# Side-chain edits at the interface between a minibinder and a UPF0303 protein

A single phenylalanine, the only loop residue in an otherwise helical site, gives this target its most distinctive feature: an aromatic ring beside a methionine, a leucine and an asparagine. Around it lie lysines and glutamates, a pair of tyrosines and a glutamate near the end of the last helix. The target is the UPF0303 protein from Eubacteriales; the binder is a 92-residue minibinder with three helices. Structures and binding effects alike were computed by a predictive model and never measured, so they are best read as reasonable guesses.

Target sequence: MEALDYNKLEKEEAFVLPHFLNKDAYILGNYIAEVAIEKDHPIIVCIEKNGLVVYQYAHDRSSMDNLFWIEKKMNVVKRFSKSSAFVEAKLKKQNITFEDKYGKDDRYIAVPGAVPIKVKNVGVVGVIAVSGLVSESDHQLIMSGLNYLLSVQEGEKV

Starting binder sequence: MSEREEILEEVRRAFERVFRRNYYEIDELLEDGSGIEAMRELTRMLVREMREYRRRRGRRYSPREERIMLRLATEMAAALVREYDEVRARRQ

Structure prediction before any mutation:
Amino acid sequence: MEALDYNKLEKEEAFVLPHFLNKDAYILGNYIAEVAIEKDHPIIVCIEKNGLVVYQYAHDRSSMDNLFWIEKKMNVVKRFSKSSAFVEAKLKKQNITFEDKYGKDDRYIAVPGAVPIKVKNVGVVGVIAVSGLVSESDHQLIMSGLNYLLSVQEGEKV
Amino acid sequence: MSEREEILEEVRRAFERVFRRNYYEIDELLEDGSGIEAMRELTRMLVREMREYRRRRGRRYSPREERIMLRLATEMAAALVREYDEVRARRQ
Repeated sequence: MEALDYNKLEKEEAFVLPHFLNKDAYILGNYIAEVAIEKDHPIIVCIEKNGLVVYQYAHDRSSMDNLFWIEKKMNVVKRFSKSSAFVEAKLKKQNITFEDKYGKDDRYIAVPGAVPIKVKNVGVVGVIAVSGLVSESDHQLIMSGLNYLLSVQEGEKV
Repeated sequence: MSEREEILEEVRRAFERVFRRNYYEIDELLEDGSGIEAMRELTRMLVREMREYRRRRGRRYSPREERIMLRLATEMAAALVREYDEVRARRQ
């Protein structure tokens, strides 16, 4: 079971966008924000590109605690160039904790909800994180947003 | 009926047709593919079906309608993937 989840998350790491401009962050973030409004999801979504916050939305029932989680999940992505879900799954497969492997460090929380933004022929250019749902739902919302953005970018060439 | 409501009905119709016609392919995709890979392929199937349905009737989506259509199709694909993952988790 964990091996299959690990393998699916590993395959997800191959996802890339053809490009990622600041306006793409706006498209991505707005998709996620609109879902949150429609479904009344108490989330914060934050998108960084090269260290700059290029989008942030906070639902009415969100709080500073959500930003606390977002920062720590983003730090995992920035350090490992992998989603926080993948890092967690890898540690679980090895039957160890983040602290066991990397030491005690409050800057990191390896739980789902942060994903690297990768561009074809460039690599990692940014990070997106969501906090406010159960962690797997945070991750799934990000992936649905990335799918939407890719679909928009592919439709632009038609 | 509003523009959004009309397109929502078109997405629902497309989903029923795509799912019925491609049941085994969709089941394999949900079982074996990554979540984003499944969402991507399902979205492509829905969009193709929706465009073809309009085309056969001498209609096309305007640029505004295309944005609504794409958003609703991607939401439908994401919902199916999420539901599949939830059902699979409960079996375990």

The phenylalanine is Phe15 of the target. In the starting model, binder Ile36 packed against it, and Met39, Arg40, Thr43 and Arg44 continued along the same helix. The third helix placed Leu70, Arg71, Thr74 and Glu75 against the target's tyrosines and the end of its last helix. Each step below edited the incumbent, the best design so far.

## 1. Ile36Met and Arg44Phe

With Ile36Met and Arg44Phe together, the modelled interaction got weaker, and the incumbent was kept. Ile36 had packed on target Glu12, Phe15, Met143 and Asn147; Met36 kept all four and added Leu146. Arg44 had formed a salt bridge with target Glu154, whereas Phe44 made no lasting contact. The lost charge pairing may account for the decline, though the edits were not separated.

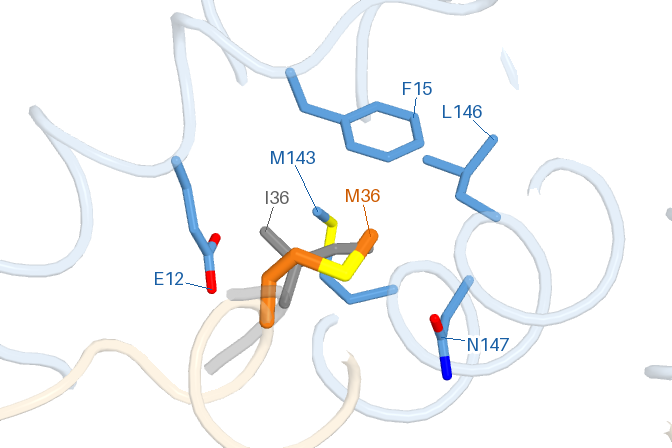
Close-up of Ile36Met, with the old side chain in gray, the new one in orange and target residues Glu12, Phe15, Met143, Leu146 and Asn147 in blue. These views use one predicted model apiece and draw its polar contacts as dashes; a bond that most other predictions lack is treated as absent in the text.

## 2. Met39Asp and Glu75His

Met39Asp and Glu75His were predicted to impair binding severely, so neither was carried forward. Met39 had packed on target Met143, Ser144 and Asn147; Asp39 kept only Asn147. Glu75 had packed on target Tyr31, and His75 only grazed it. Elsewhere, Arg40 lost its salt bridge with Glu154, while binder Asp85 gained one with target Lys8. A likely factor is that a charged aspartate is a poor partner for Met143.

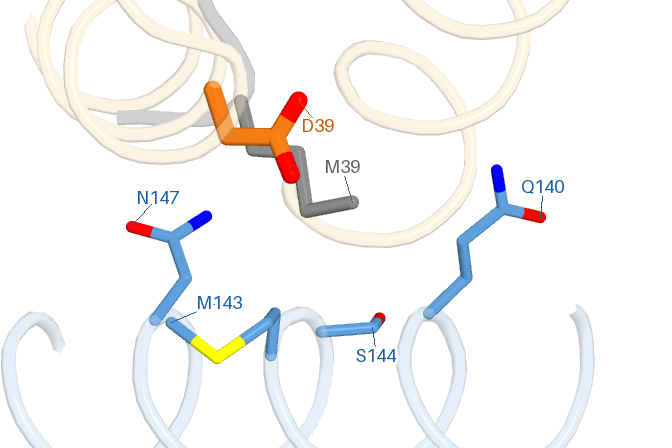
Close-up of Met39Asp near target residues Gln140, Met143, Ser144 and Asn147.

## 3. Gly33Gln, Gly35Asp, Met39His and Thr74Glu

The predicted effect of Gly33Gln, Gly35Asp, Met39His and Thr74Glu was strongly negative, and the incumbent stood. The model settled on no reliable placement, so the new contacts cannot be read. In the incumbent, the two glycines lay lightly against target Lys8 and Glu12, Met39 packed on Met143, Ser144 and Asn147, and Thr74 packed on Tyr148. Asp35 would bring a negative charge towards Glu12, which may have contributed.

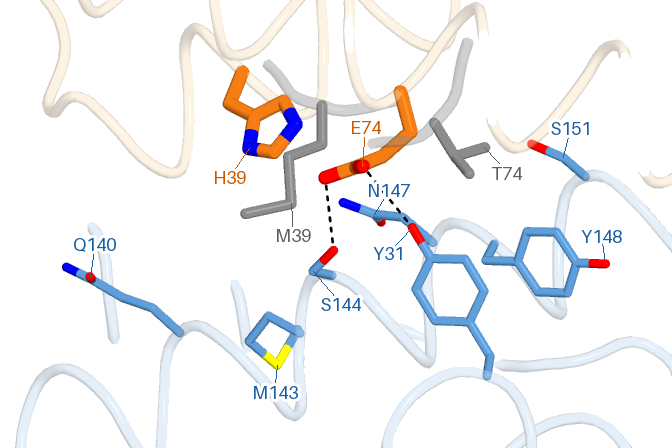
Close-up of Thr74Glu and Met39His, with target residues Tyr31, Gln140, Met143, Ser144, Asn147, Tyr148 and Ser151.

## 4. Arg4Leu and Arg71Lys

Arg4Leu and Arg71Lys left the modelled interaction essentially unchanged, and the incumbent was retained. Arg4 had formed a salt bridge with target Glu38, which Leu4 could not make. Arg71 had packed on target Tyr31 and Glu34 and hydrogen-bonded to the backbone of Tyr31. Lys71 kept the packing and formed its own salt bridge with Glu38. The positive charge kept at position 71 probably helped to offset the one lost at position 4.

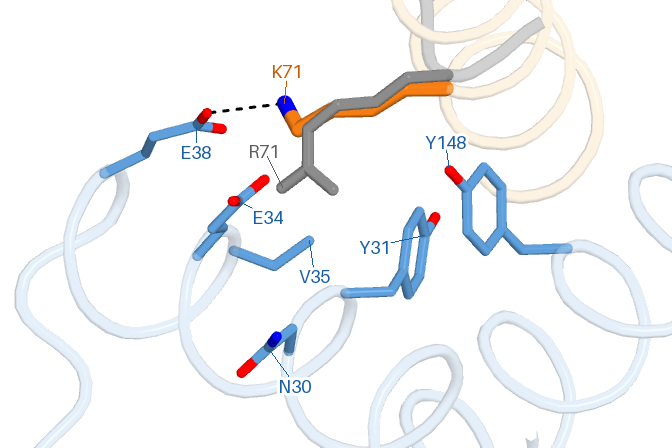
Close-up of Arg71Lys beside target residues Asn30, Tyr31, Glu34, Val35, Glu38 and Tyr148.

## 5. Glu31Leu, Ile36Tyr, Met39Phe and Asp85Ser

Glu31Leu, Ile36Tyr, Met39Phe and Asp85Ser were together predicted to impair binding by a wide margin; none was kept. No trustworthy arrangement of the complex emerged. The edits touched a backbone hydrogen bond from residue 31 to target Lys8, the packing of Ile36 around Phe15, that of Met39 on Met143, and a hydrogen bond from Asp85 to Gln140. Tyr36 is much bulkier than isoleucine and may not fit, but the four edits cannot be ranked.

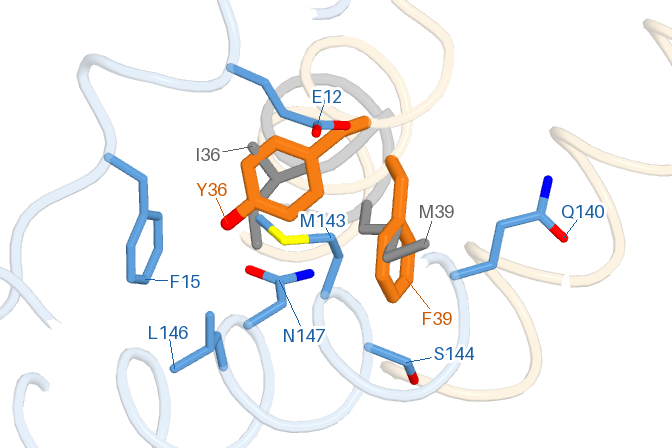
Close-up of Ile36Tyr and Met39Phe, with target residues Glu12, Phe15, Gln140, Met143, Ser144, Leu146 and Asn147.

## 6. Arg71Gly and Ala78Gly

For Arg71Gly and Ala78Gly, the modelled interaction became much weaker, and the incumbent did not change. Gly71 gave up the hydrogen bond to the Tyr31 backbone and the packing on Tyr31 and Glu34, leaving only slight contact with Tyr31 and Tyr148. Ala78 had lightly met target Ser144; Gly78 made no stable contact. Leu70 newly packed on Tyr148, and Asp85 paired with Lys8, but these did not compensate. Glycine has no side chain to replace arginine's reach and charge, a plausible reason for the drop.

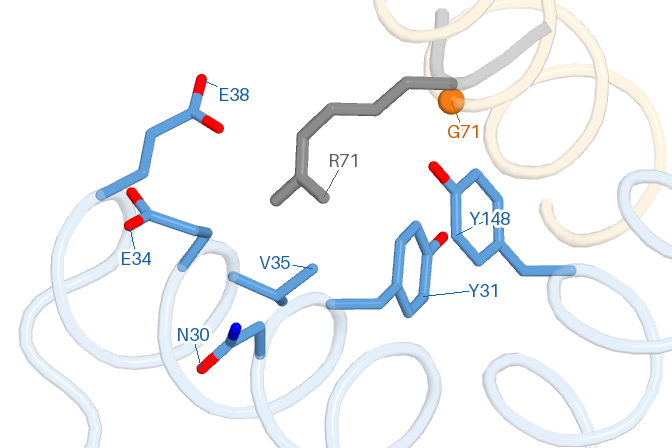
Close-up of Arg71Gly beside target residues Asn30, Tyr31, Glu34, Val35, Glu38 and Tyr148.

## 7. Leu30Val, Glu31Arg, Arg40Asp and Asp85Asn

Leu30Val, Glu31Arg, Arg40Asp and Asp85Asn carried a large predicted penalty and were set aside. Val30 lost its backbone hydrogen bond to target Lys8, while Arg31 kept the one made by its own backbone. Arg40 had packed on target Leu150 and paired with Glu154; Asp40 instead made a backbone hydrogen bond to Asn147 and sat near Glu154. Asn85 lost the contact with Gln140. Repulsion between Asp40 and Glu154 is one likely contributor among the four edits.

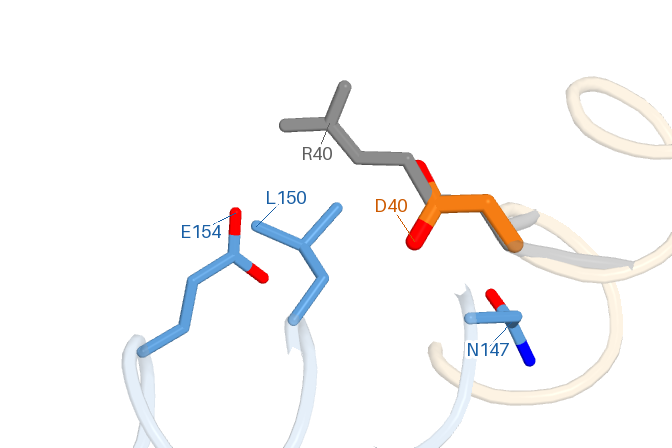
Close-up of Arg40Asp near target residues Asn147, Leu150 and Glu154.

## 8. Gly35Thr and Ile36Leu

Gly35Thr and Ile36Leu were predicted to improve binding, and the pair became the new incumbent. Gly35 had only brushed target Glu12; Thr35 packed on Met143 and made a backbone hydrogen bond to Glu12. Leu36 kept the packing on Glu12, Phe15, Met143 and Asn147 and gained a backbone hydrogen bond to Glu12. Met39 also gained one to Asn147, and Arg67 packed on Val152. The side chain that glycine lacks may explain part of the gain, though the two edits were never separated.

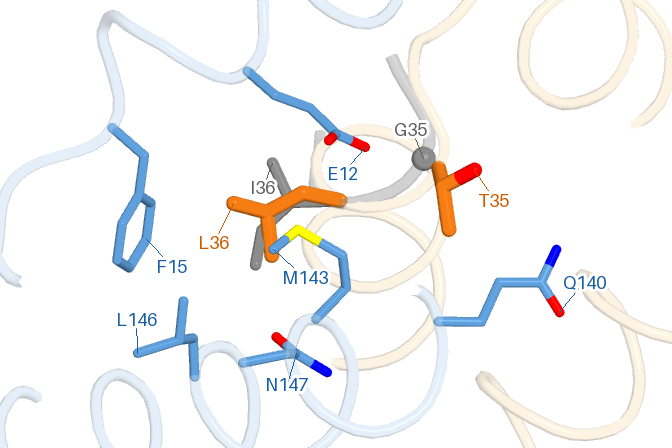
Close-up of Ile36Leu and Gly35Thr, with target residues Glu12, Phe15, Gln140, Met143, Leu146 and Asn147.

## 9. Leu70Gln and Arg88Gln

The predicted effect of Leu70Gln and Arg88Gln was strongly negative, and the incumbent from step 8 remained. Leu70 had packed on target Ser151 and Val152, while Arg88 had sat near the like-charged Lys8. The model gave no dependable pose for the edited binder. Placing a polar glutamine against Val152 is a probable weakness; easing the repulsion at Lys8 evidently did not rescue the pair.

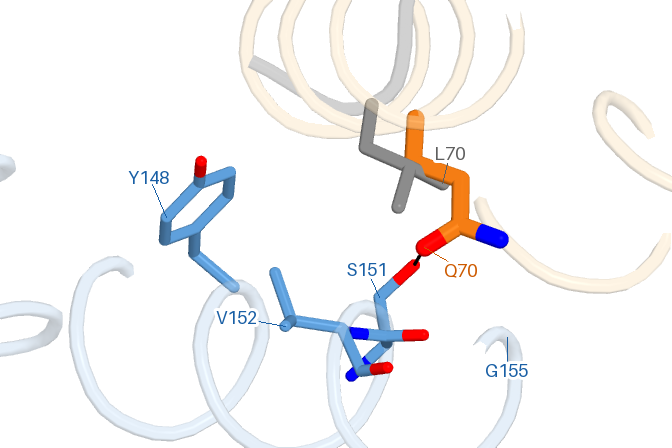
Close-up of Leu70Gln near target residues Tyr148, Ser151, Val152 and Gly155.

## 10. Thr35Ala, Met39Val, Leu70Met and Glu75Asp

Thr35Ala, Met39Val, Leu70Met and Glu75Asp made the modelled interaction much weaker, so the incumbent was left as it was. It had Thr35 and Met39 packed on target Met143, Leu70 on Ser151 and Val152, and Glu75 on Tyr31. The edited complex could not be placed with confidence. Val39 is shorter than methionine and may reach less of the Met143 surface, but the contacts do not identify which edit mattered.

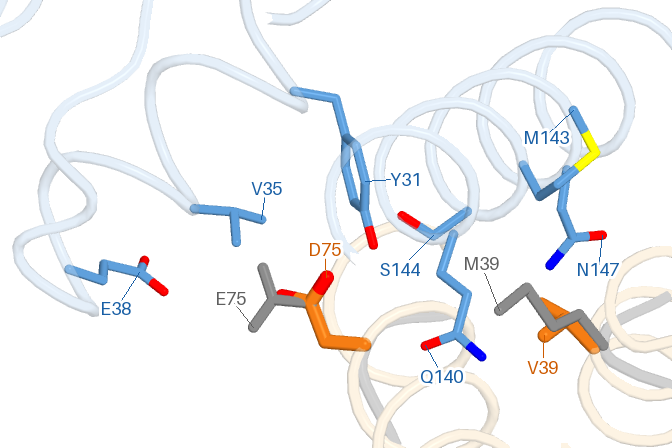
Close-up of Met39Val and Glu75Asp, with the variant laid onto the earlier design's pose, near target residues Tyr31, Val35, Glu38, Gln140, Met143, Ser144 and Asn147.

## 11. Arg40Val and Thr74Ser

With Arg40Val and Thr74Ser, the modelled interaction got stronger, and both edits entered the incumbent. Val40 gave up the salt bridge with target Glu154 but still packed on Asn147 and Leu150, adding a backbone hydrogen bond to Asn147. Ser74 kept the packing on Tyr148. The improvement came despite the loss of Arg4's salt bridge with Glu38 and Met39's backbone hydrogen bond to Asn147. An apolar valine probably suits Leu150 well, although Thr74Ser may share the credit.

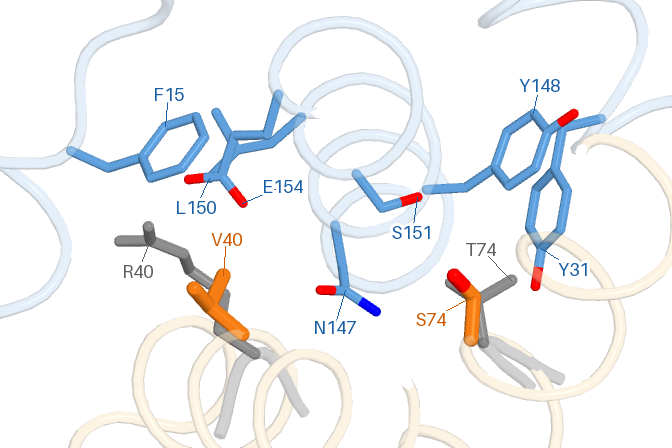
Close-up of Arg40Val and Thr74Ser, with target residues Phe15, Tyr31, Asn147, Tyr148, Leu150, Ser151 and Glu154.

## 12. Asp32Glu, Arg67Leu, Arg71Met and Ala89Tyr

Asp32Glu, Arg67Leu, Arg71Met and Ala89Tyr were predicted to impair binding greatly, and the incumbent was unchanged. Glu32 kept the backbone hydrogen bond to target Lys11, and Tyr89 newly packed on Glu2. Leu67 lost a slight contact with Tyr148. Arg71 had packed on Tyr31, Glu34 and Tyr148 and paired with Glu34; Met71 retained only faint contact with Glu34 and Tyr148. An uncharged methionine cannot pair with Glu34, which is the likeliest visible cause.

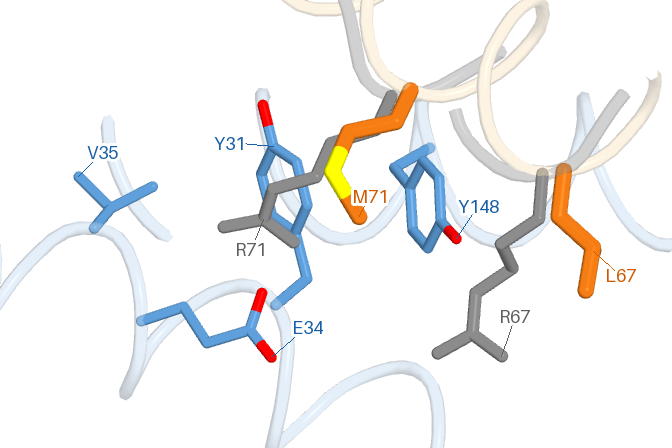
Close-up of Arg71Met and Arg67Leu beside target residues Tyr31, Glu34, Val35 and Tyr148.

## 13. Asp32Glu, Arg44Phe, Arg67Leu and Asp85Glu

Asp32Glu, Arg44Phe, Arg67Leu and Asp85Glu brought another large predicted loss and were not adopted. The interface could not be resolved. Before the edits, Asp32 made a backbone hydrogen bond to target Lys11, Arg44 paired with Glu154, and Arg67 and Asp85 lay lightly against Tyr148 and Gln140. Phe44 cannot replace the charge pairing with Glu154, a possible part of the cause, but nothing here isolates it.

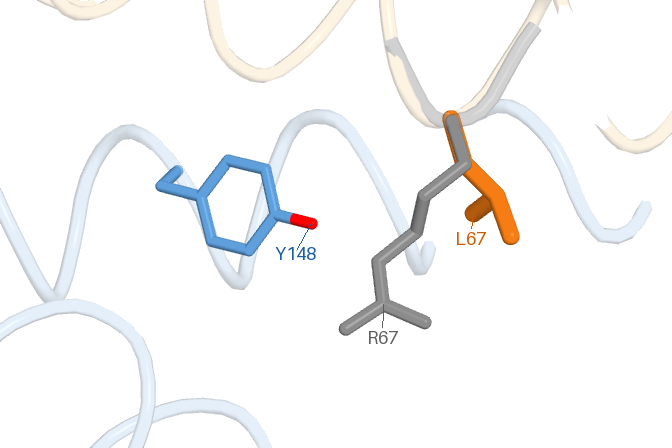
Close-up of Arg67Leu, with the variant laid onto the earlier design's pose, near target residue Tyr148.

## 14. Ser34Glu, Leu36Phe, Thr43His and Glu75Leu

The predicted effect of Ser34Glu, Leu36Phe, Thr43His and Glu75Leu was heavily negative, and the incumbent held. It had Ser34 packed on target Lys8 and Glu12, Leu36 on Glu12, Phe15, Met143, Leu146 and Asn147, Thr43 hydrogen-bonded to Asn147, and Glu75 packed on Tyr31. No reliable new pose was available. The larger ring of Phe36 may not fit where leucine did, but any of the four edits could be responsible.

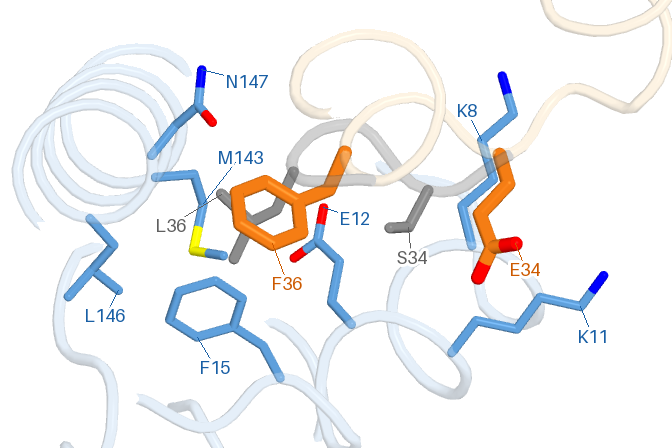
Close-up of Leu36Phe and Ser34Glu, with target residues Lys8, Lys11, Glu12, Phe15, Met143, Leu146 and Asn147.

## 15. Leu36Ile, Glu75Asp, Ala78Ser and Arg82Leu

Leu36Ile, Glu75Asp, Ala78Ser and Arg82Leu were predicted to improve binding, and all four were carried forward. Ile36 kept its predecessor's packing but not the backbone hydrogen bond to target Glu12. Asp75 exchanged packing on Tyr31 for a hydrogen bond to it. Ser78 packed on Ser144 and hydrogen-bonded to Asn147, and Leu82 packed on Gln140. Some contacts were lost, including Val40 with Asn147. The added polar contacts plausibly helped, but the share of each edit is unknown.

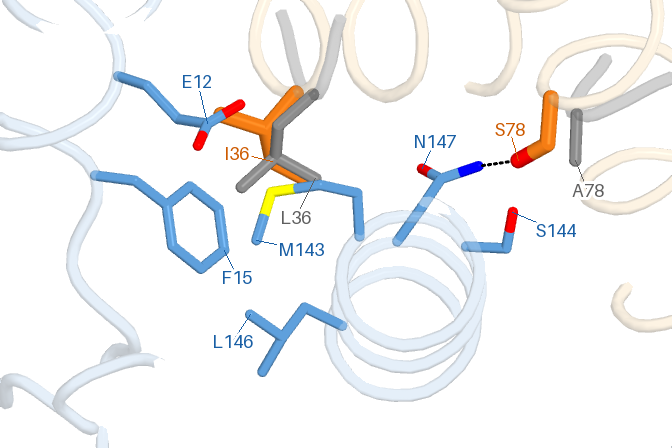
Close-up of Leu36Ile and Ala78Ser, with target residues Glu12, Phe15, Met143, Ser144, Leu146 and Asn147.

## 16. Gly33Trp and Gln92Arg

Gly33Trp and Gln92Arg produced no real change in predicted binding, and the incumbent from step 15 was kept. Trp33 preserved the backbone hydrogen bond to target Lys8 that Gly33 had made. Arg92 formed a new salt bridge with target Asp5, where Gln92 had made no stable contact. The contacts do not show why this addition brought no predicted gain.

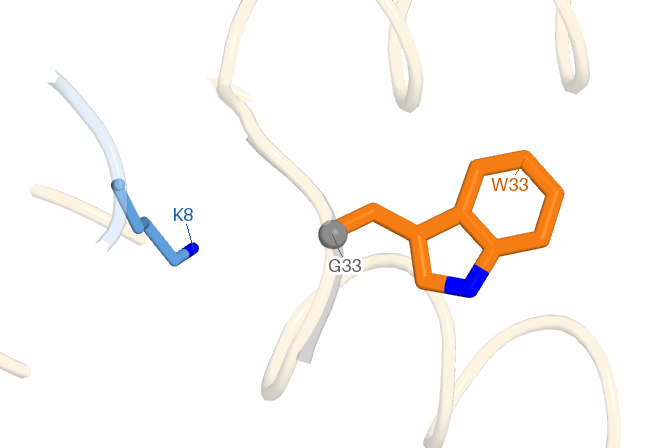
Close-up of Gly33Trp beside target residue Lys8.

## The final design

The best design was the incumbent from step 15, predicted to bind far better than the start. It differs by Gly35Thr, Arg40Val, Thr74Ser, Glu75Asp, Ala78Ser and Arg82Leu; position 36 returned to isoleucine.

Final binder sequence: MSEREEILEEVRRAFERVFRRNYYEIDELLEDGSTIEAMVELTRMLVREMREYRRRRGRRYSPREERIMLRLASDMASALVLEYDEVRARRQ

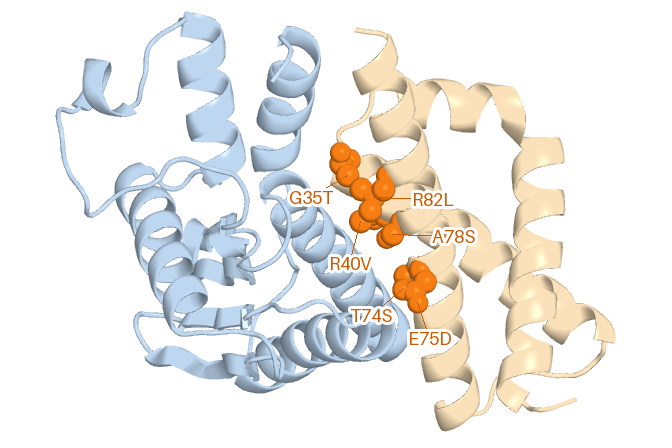
The whole final complex, with the target in pale blue, the binder in pale orange and the side chains that differ from the start as orange spheres.

## What this target wants from a binder

The predictions favor an apolar centre on the second helix. Position 36 calls for a branched aliphatic residue against target Phe15, Met143 and Leu146: isoleucine and leucine both appeared in improved designs, while methionine, tyrosine and phenylalanine appeared only in weakened ones. Met39 is best kept, since aspartate, histidine, phenylalanine and valine all came with large losses, though never alone. Threonine at 35 and valine at 40 accompanied gains; aspartate at either position did not.

Around that centre, the predictions favor matched polarity. Thr43 serves target Asn147, and Arg44 pairs with Glu154. Position 71 wants a long, positively charged side chain near Glu34 and Glu38: lysine held level in its pair, while glycine and methionine came with large losses. On the third helix, leucine at 70 suits Val152, and small serines at 74 and 78 suit Tyr148 and Asn147. Aspartate at 75 is less certain, having appeared in both a strong loss and a gain.

The things to avoid are acidic residues near Glu12 or Glu154, bulky rings at position 36 and polar replacements for Leu70. Most edits came in groups, so these are leanings, not proofs.